# Interface mutations in a minibinder against a Cyclobacterium DUF4286 protein

The target is a DUF4286 domain-containing protein from Cyclobacterium: MVLYNITVNIDSDQEEEFIAWMKQEYLSRVMQTGLFYEKRFFRLLQEDNGNGVNFSAQFLAENLEDVEFFQERYAAVLSEIIKEKFGSQFVSFRSVLESVD

The starting design is an 83-residue minibinder: MVEFLSIEQDGNVVRFYFRIDGERRVLEVDPGIPEQPFELEFDGTKLRGELELNRKKPNDDVIRAILSVFMAAVRIARAFLNS

The site lies mostly on the target's β-sheet. Binder strand 5 pairs with the target strand bearing F90, S92 and R94, while binder helix 1 lies across target T7, N9, V91, F93 and L97 and reaches the loop around target N51. All structures and binding outcomes described here come from computational prediction, not from measurement. Each variant is built on the best design so far and compared with it.

## 1. R48K and R55Y

Applied to the starting design, R48K and R55Y yield a binder predicted to be tighter. In a binder loop, R55 had no stable partner, whereas Y55 rests against target Q89. Position 48, on strand 5, only grazes the target with either side chain, so the new aromatic contact is the likelier cause. Both mutations are carried forward.

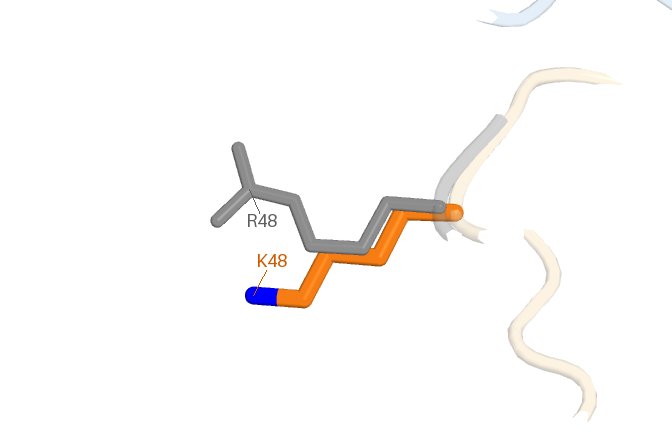
R48K, with the old side chain gray and the new one orange; target residues, blue in the close-ups, are too distant to appear here. The close-ups each come from a single predicted structure, whose polar contacts are dashed; the text counts only contacts that most of the models share.

## 2. S68T, V69L and R75Y

Compared with the best design so far, the variant carrying S68T, V69L and R75Y shows a large loss of predicted affinity. All three lie on helix 1. T68 gives up the serine's hydrogen bonding to target N54, and Y75 loses the salt bridge to target D48. L69 touches more of the sheet than valine did, but this apparently cannot replace the polar contacts and may reflect crowding.

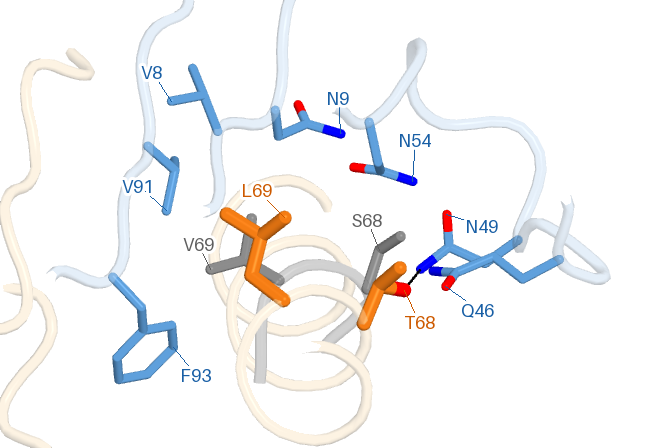
V69L and S68T with target N9, Q46, N54, V91 and F93.

## 3. A65E, A73G and F80M

For A65E, A73G and F80M, predicted affinity falls sharply. Beforehand, these helix positions cover target N9 and V91 (A65), F93 (A73) and the patch around L3 and L97 (F80). The variant cannot be placed reliably, so its contacts are unknown. A buried charge, a helix loosened by glycine and a missing aromatic ring are all plausible causes.

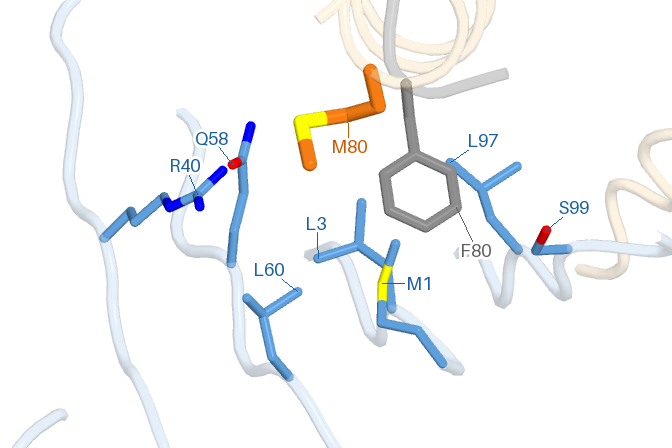
F80M with target M1, L3, L60, L97 and S99.

## 4. E52Y, I66L and A77M

The modelled consequence of E52Y, I66L and A77M for complex formation is a large loss. On strand 5, Y52 keeps the backbone pairing with target S92 but forfeits the glutamate's salt bridges to target K83 and R94 and its side-chain hydrogen bonds. On the helix, L66 draws away from target V91, while M77 still meets target L97. Removing the charge partner of a basic patch probably matters most.

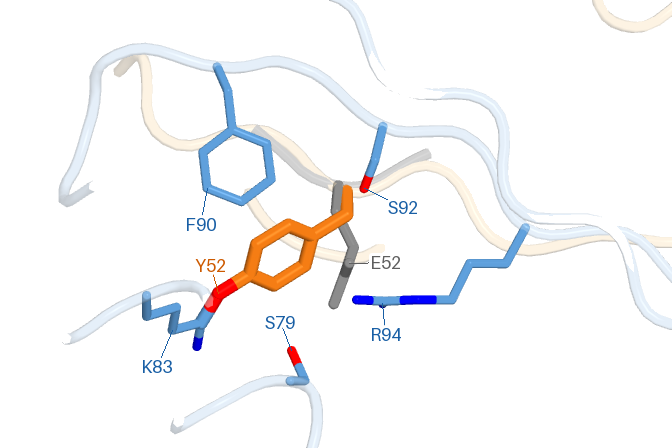
E52Y with target S79, K83, S92 and R94.

## 5. F4L, P58E and I76T

With F4L, P58E and I76T, the modelled complex seems far more loosely bound. Helix residue I76 sat against target N5, which the smaller, polar threonine only brushes. Binder R64 and R75 also lose their links to target N49 and D48. Binder positions 4 and 58 have little or no target contact, which points toward I76T, although replacing a loop proline could affect the fold.

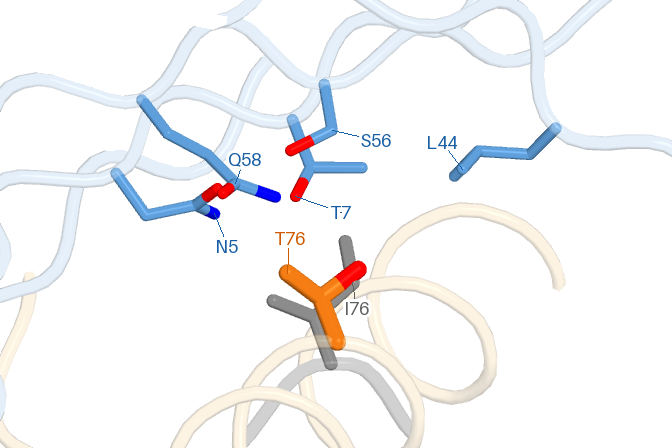
I76T with target N5, L44, S56 and Q58.

## 6. Q9R, K48R and R64L

Q9R, K48R and R64L yield a binder predicted to match the best design so far, which is retained. Binder position 9 is away from the interface, and 48 remains marginal. On the helix, L64 loses the hydrogen bond to the backbone of target N49 but still touches G50, suggesting that this bond is dispensable. The tolerated return to R48 also supports Y55 as the source of the earlier gain.

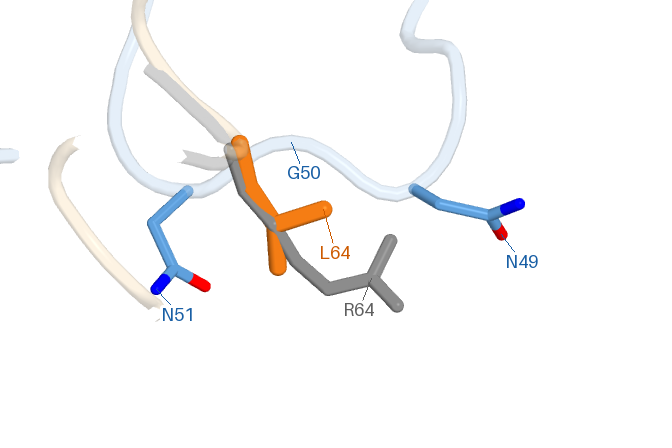
R64L with target N49, G50 and N51.

## 7. E35Y, K56H and V69W

Relative to the best design so far, the binder carrying E35Y, K56H and V69W shows a steep drop in computed affinity. Y35, on strand 4, gains a hydrogen bond to target K83, and loop position 56 stays out of contact. W69 loses target N9 and S92, while binder A65 and F70 lose their packing on the sheet. The bulky indole plausibly props the helix away from it.

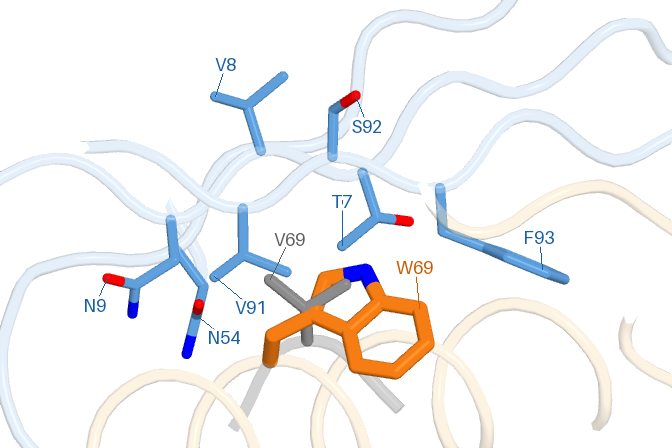
V69W with target T7, N9, V91, S92 and F93.

## 8. E50T, L53I and V69T

For E50T, L53I and V69T, predicted affinity rises. T69 is about the size of valine and still meets target T7 and F93, but adds a hydrogen bond to target N54. On strand 5, T50 trades a salt bridge with target R94 for packing against it, and I53 loses target V91. Binder L27, L51 and I66 gain contact with target F93. Either the new hydrogen bond or this repacking could explain the gain, and all three mutations are carried forward.

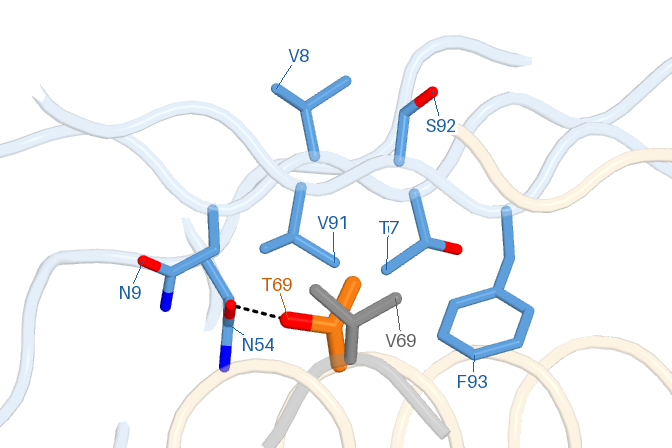
V69T with target T7, V8, N54 and F93.

## 9. T50E, A65S and F80M

The expected effect of T50E, A65S and F80M on complex formation is a large loss. Binder F80 spanned target M1, L3, L97, E98 and S99, of which methionine retains only L3. S65 loosens the alanine's contact with target N9. E50 restores the salt bridge to target R94, but the poorer helix packing appears to outweigh it.

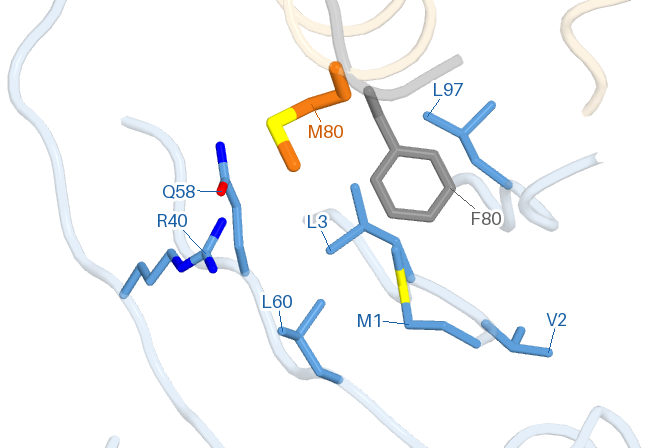
F80M with target M1, L3, L60 and L97.

## 10. K56Q and F70V

With K56Q and F70V, the predicted complex seems more loosely bound. On the helix, V70 no longer reaches target F93, and binder L27 and L51 lose that ring too. In the loop, Q56 lacks the backbone hydrogen bond that K56 now makes with target S88. Either loss could contribute.

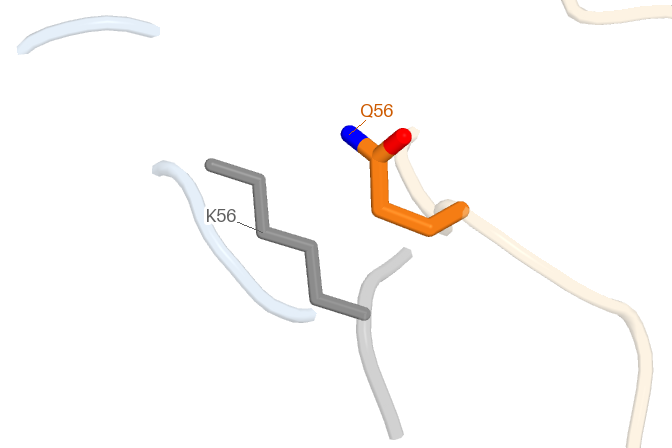
K56Q, with the old binder laid onto the new pose and no target residue near enough to draw.

## 11. G49S, Y55F and R64N

Applied together, G49S, Y55F and R64N yield a binder predicted to be much looser. Y55 formed hydrogen bonds with target N51 and Q89 and lay against V91, whereas F55 has no lasting contact, suggesting that the hydroxyl anchors this loop. S49, on strand 5, gains a hydrogen bond to target S95 and N64 touches target N51, yet these additions do not rescue the variant.

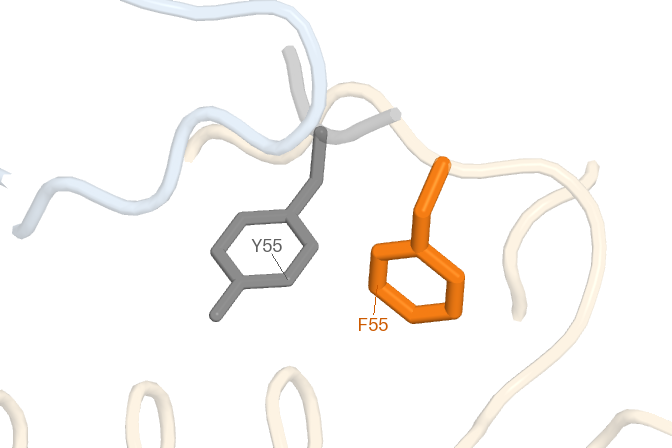
Y55F, with the old binder superposed on the new pose and no target residue within drawing range.

## 12. K48R, T50I and T69A

Against the best design so far, the variant carrying K48R, T50I and T69A shows essentially no change in predicted affinity and is not adopted. R48 stays peripheral, and I50 engages target R94 as threonine did. A69 keeps target F93 but loses the hydrogen bond to target N54, while binder Y55, D61 and A72 gain contacts. Small size may therefore matter more at position 69 than the hydroxyl.

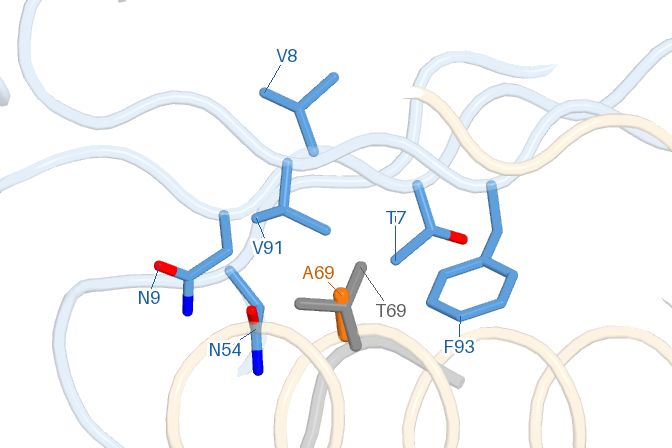
T69A with target T7, V8, N54 and F93.

## 13. K48S, Y55L and S68H

For K48S, Y55L and S68H, computed affinity goes down. L55 still touches target Q89 but cannot make the tyrosine's hydrogen bonds. H68 leans on target N51 and bonds to target N54 through its backbone instead of its side chain, while binder A65 loses target N9. Position 48 stays marginal, so the other two mutations are the likelier causes.

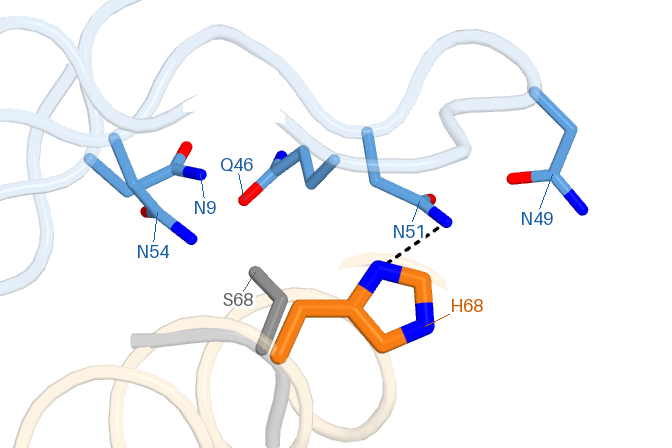
S68H with target N9, N51 and N54.

## 14. E52G, F70Y and I76L

The predicted consequence of E52G, F70Y and I76L is a large loss in complex formation. Y70 and L76 preserve the helix contacts with target F93 and L44, respectively. G52 retains only backbone pairing, losing the salt bridge to target R94 and the side-chain hydrogen bonds to target S79 and S92. This again implicates the glutamate, and glycine may also destabilize the strand.

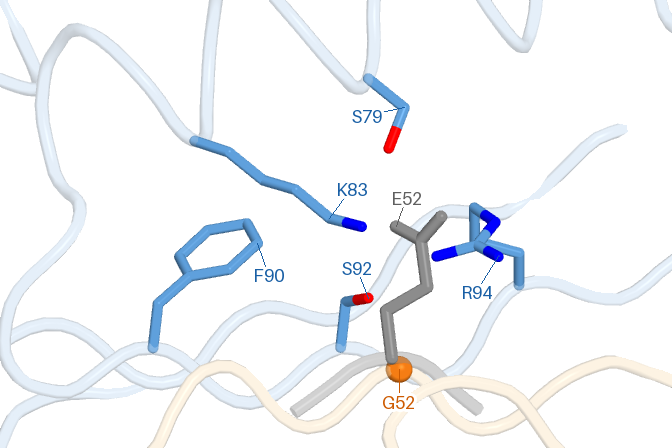
E52G with target S79, K83, S92 and R94.

## 15. F38L, K56P and A72N

With F38L, K56P and A72N, the modelled complex seems more tightly bound. On the helix, N72 settles against target L44, which alanine scarcely reached. L38, on strand 4, keeps contact with target F93. P56 gives up the backbone hydrogen bond to target S88 but may stiffen the loop, where Y55 now also meets target F90. The contributions cannot be separated, and all three mutations are carried forward.

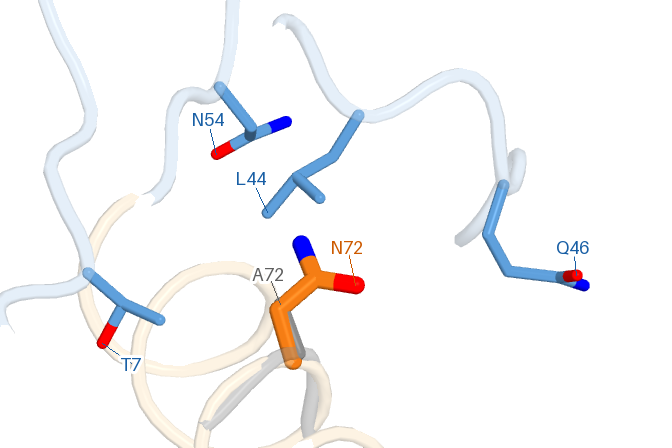
A72N with target T7, L44, Q46 and N54.

## 16. G49P and N72V

G49P and N72V yield a binder expected to be far looser. Both add packing, P49 on target F93 and V72 on target T7 and N54, although binder R64 and S68 lose hydrogen bonds to target N49 and N9. Proline lacks a backbone NH and fits β-strands poorly, so distortion of strand 5 is a reasonable, unproven explanation.

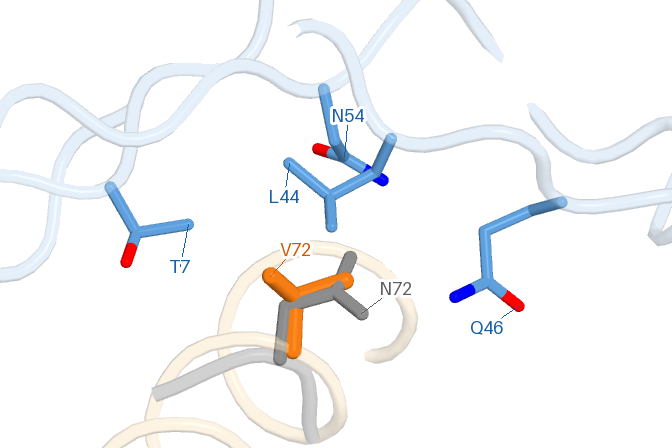
N72V with target T7, L44, Q46 and N54.

## 17. E52K, N72M and L81N

Compared with the best design so far, the binder carrying E52K, N72M and L81N shows a loss of predicted affinity. K52 keeps the hydrogen bond to target S79 and finds target E80, but loses the salt bridges to target K83 and R94 and puts a positive charge beside the latter. M72 spreads further over the sheet, and helix position 81 remains peripheral. Charge reversal is the most evident liability.

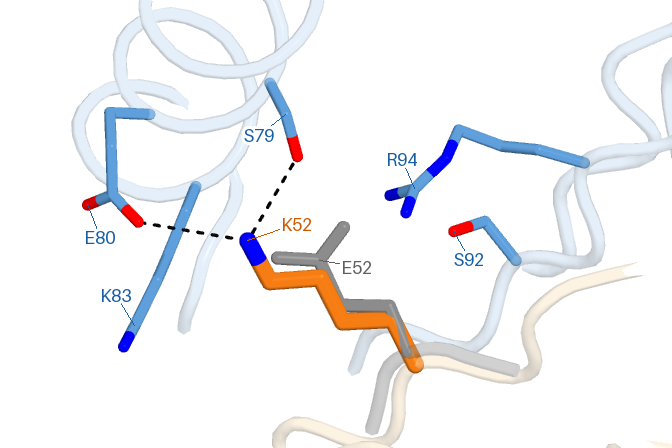
E52K with target S79, E80, K83 and R94.

## 18. F4L, V13I and R25K

For F4L, V13I and R25K, predicted affinity stays about level, and the variant is not adopted. These positions lie on binder strands 1 to 3, and only residue 4 even grazes the target, at N49. The result suggests that F4L was not the main problem in variant 5.

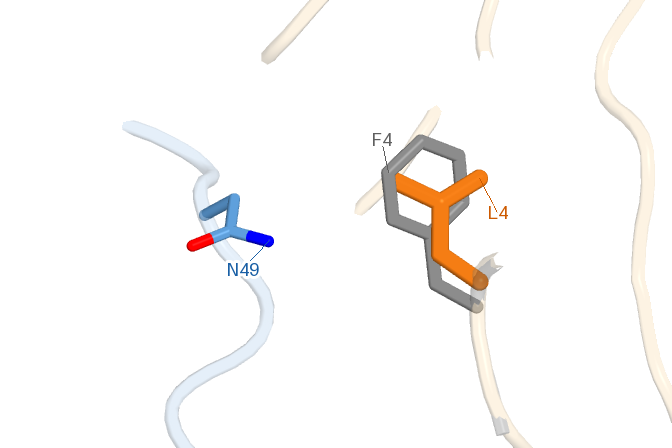
F4L with target N49.

## The final design and what the target favors

The best design overall is variant 15, which carries F38L, R48K, E50T, L53I, R55Y, K56P, V69T and A72N. Its interface is confidently modelled, and it is predicted to bind far better than the starting design.

Its sequence is: MVEFLSIEQDGNVVRFYFRIDGERRVLEVDPGIPEQPLELEFDGTKLKGTLEINYPKPNDDVIRAILSTFMNAVRIARAFLNS

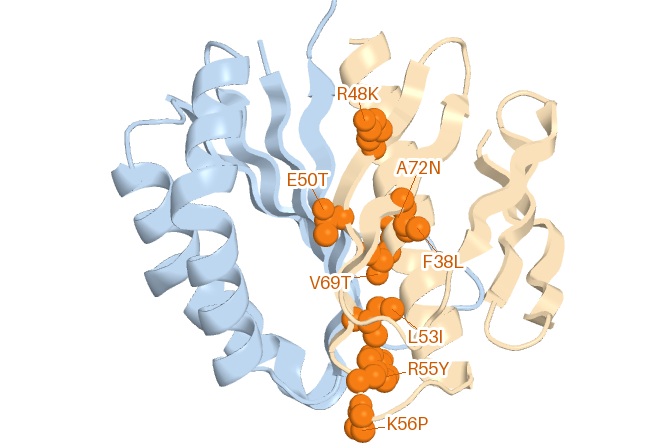
The final complex, with the target pale blue, the binder pale orange and side chains that differ from the start as orange spheres.

Because mutations always came in groups, preferences at single positions are inferences. Along strand 5, the predictions favor backbone pairing of binder residues 50, 52 and 54 with target R94, S92 and F90, and a glutamate at 52 facing target S79, K83 and R94. Threonine or isoleucine suits position 50. The following loop favors tyrosine at 55, against target Q89, and accepts proline at 56.

On helix 1, the predictions favor small side chains close to the sheet: alanine at 65 and 73, serine at 68, and threonine or alanine at 69. Asparagine fits at 72, beside target L44. Larger hydrophobic residues complete the interface, with F70 on target F93, I76 on target N5 and L44, and F80 across target M1, L3 and L97.

The predictions disfavor bulk at binder position 69, replacing G49 with serine or proline, removing the charge at 52 or the hydroxyl at 55, and giving up the rings at 70 and 80. Added contacts alone are a poor guide, since several variants gain them and still lose predicted affinity.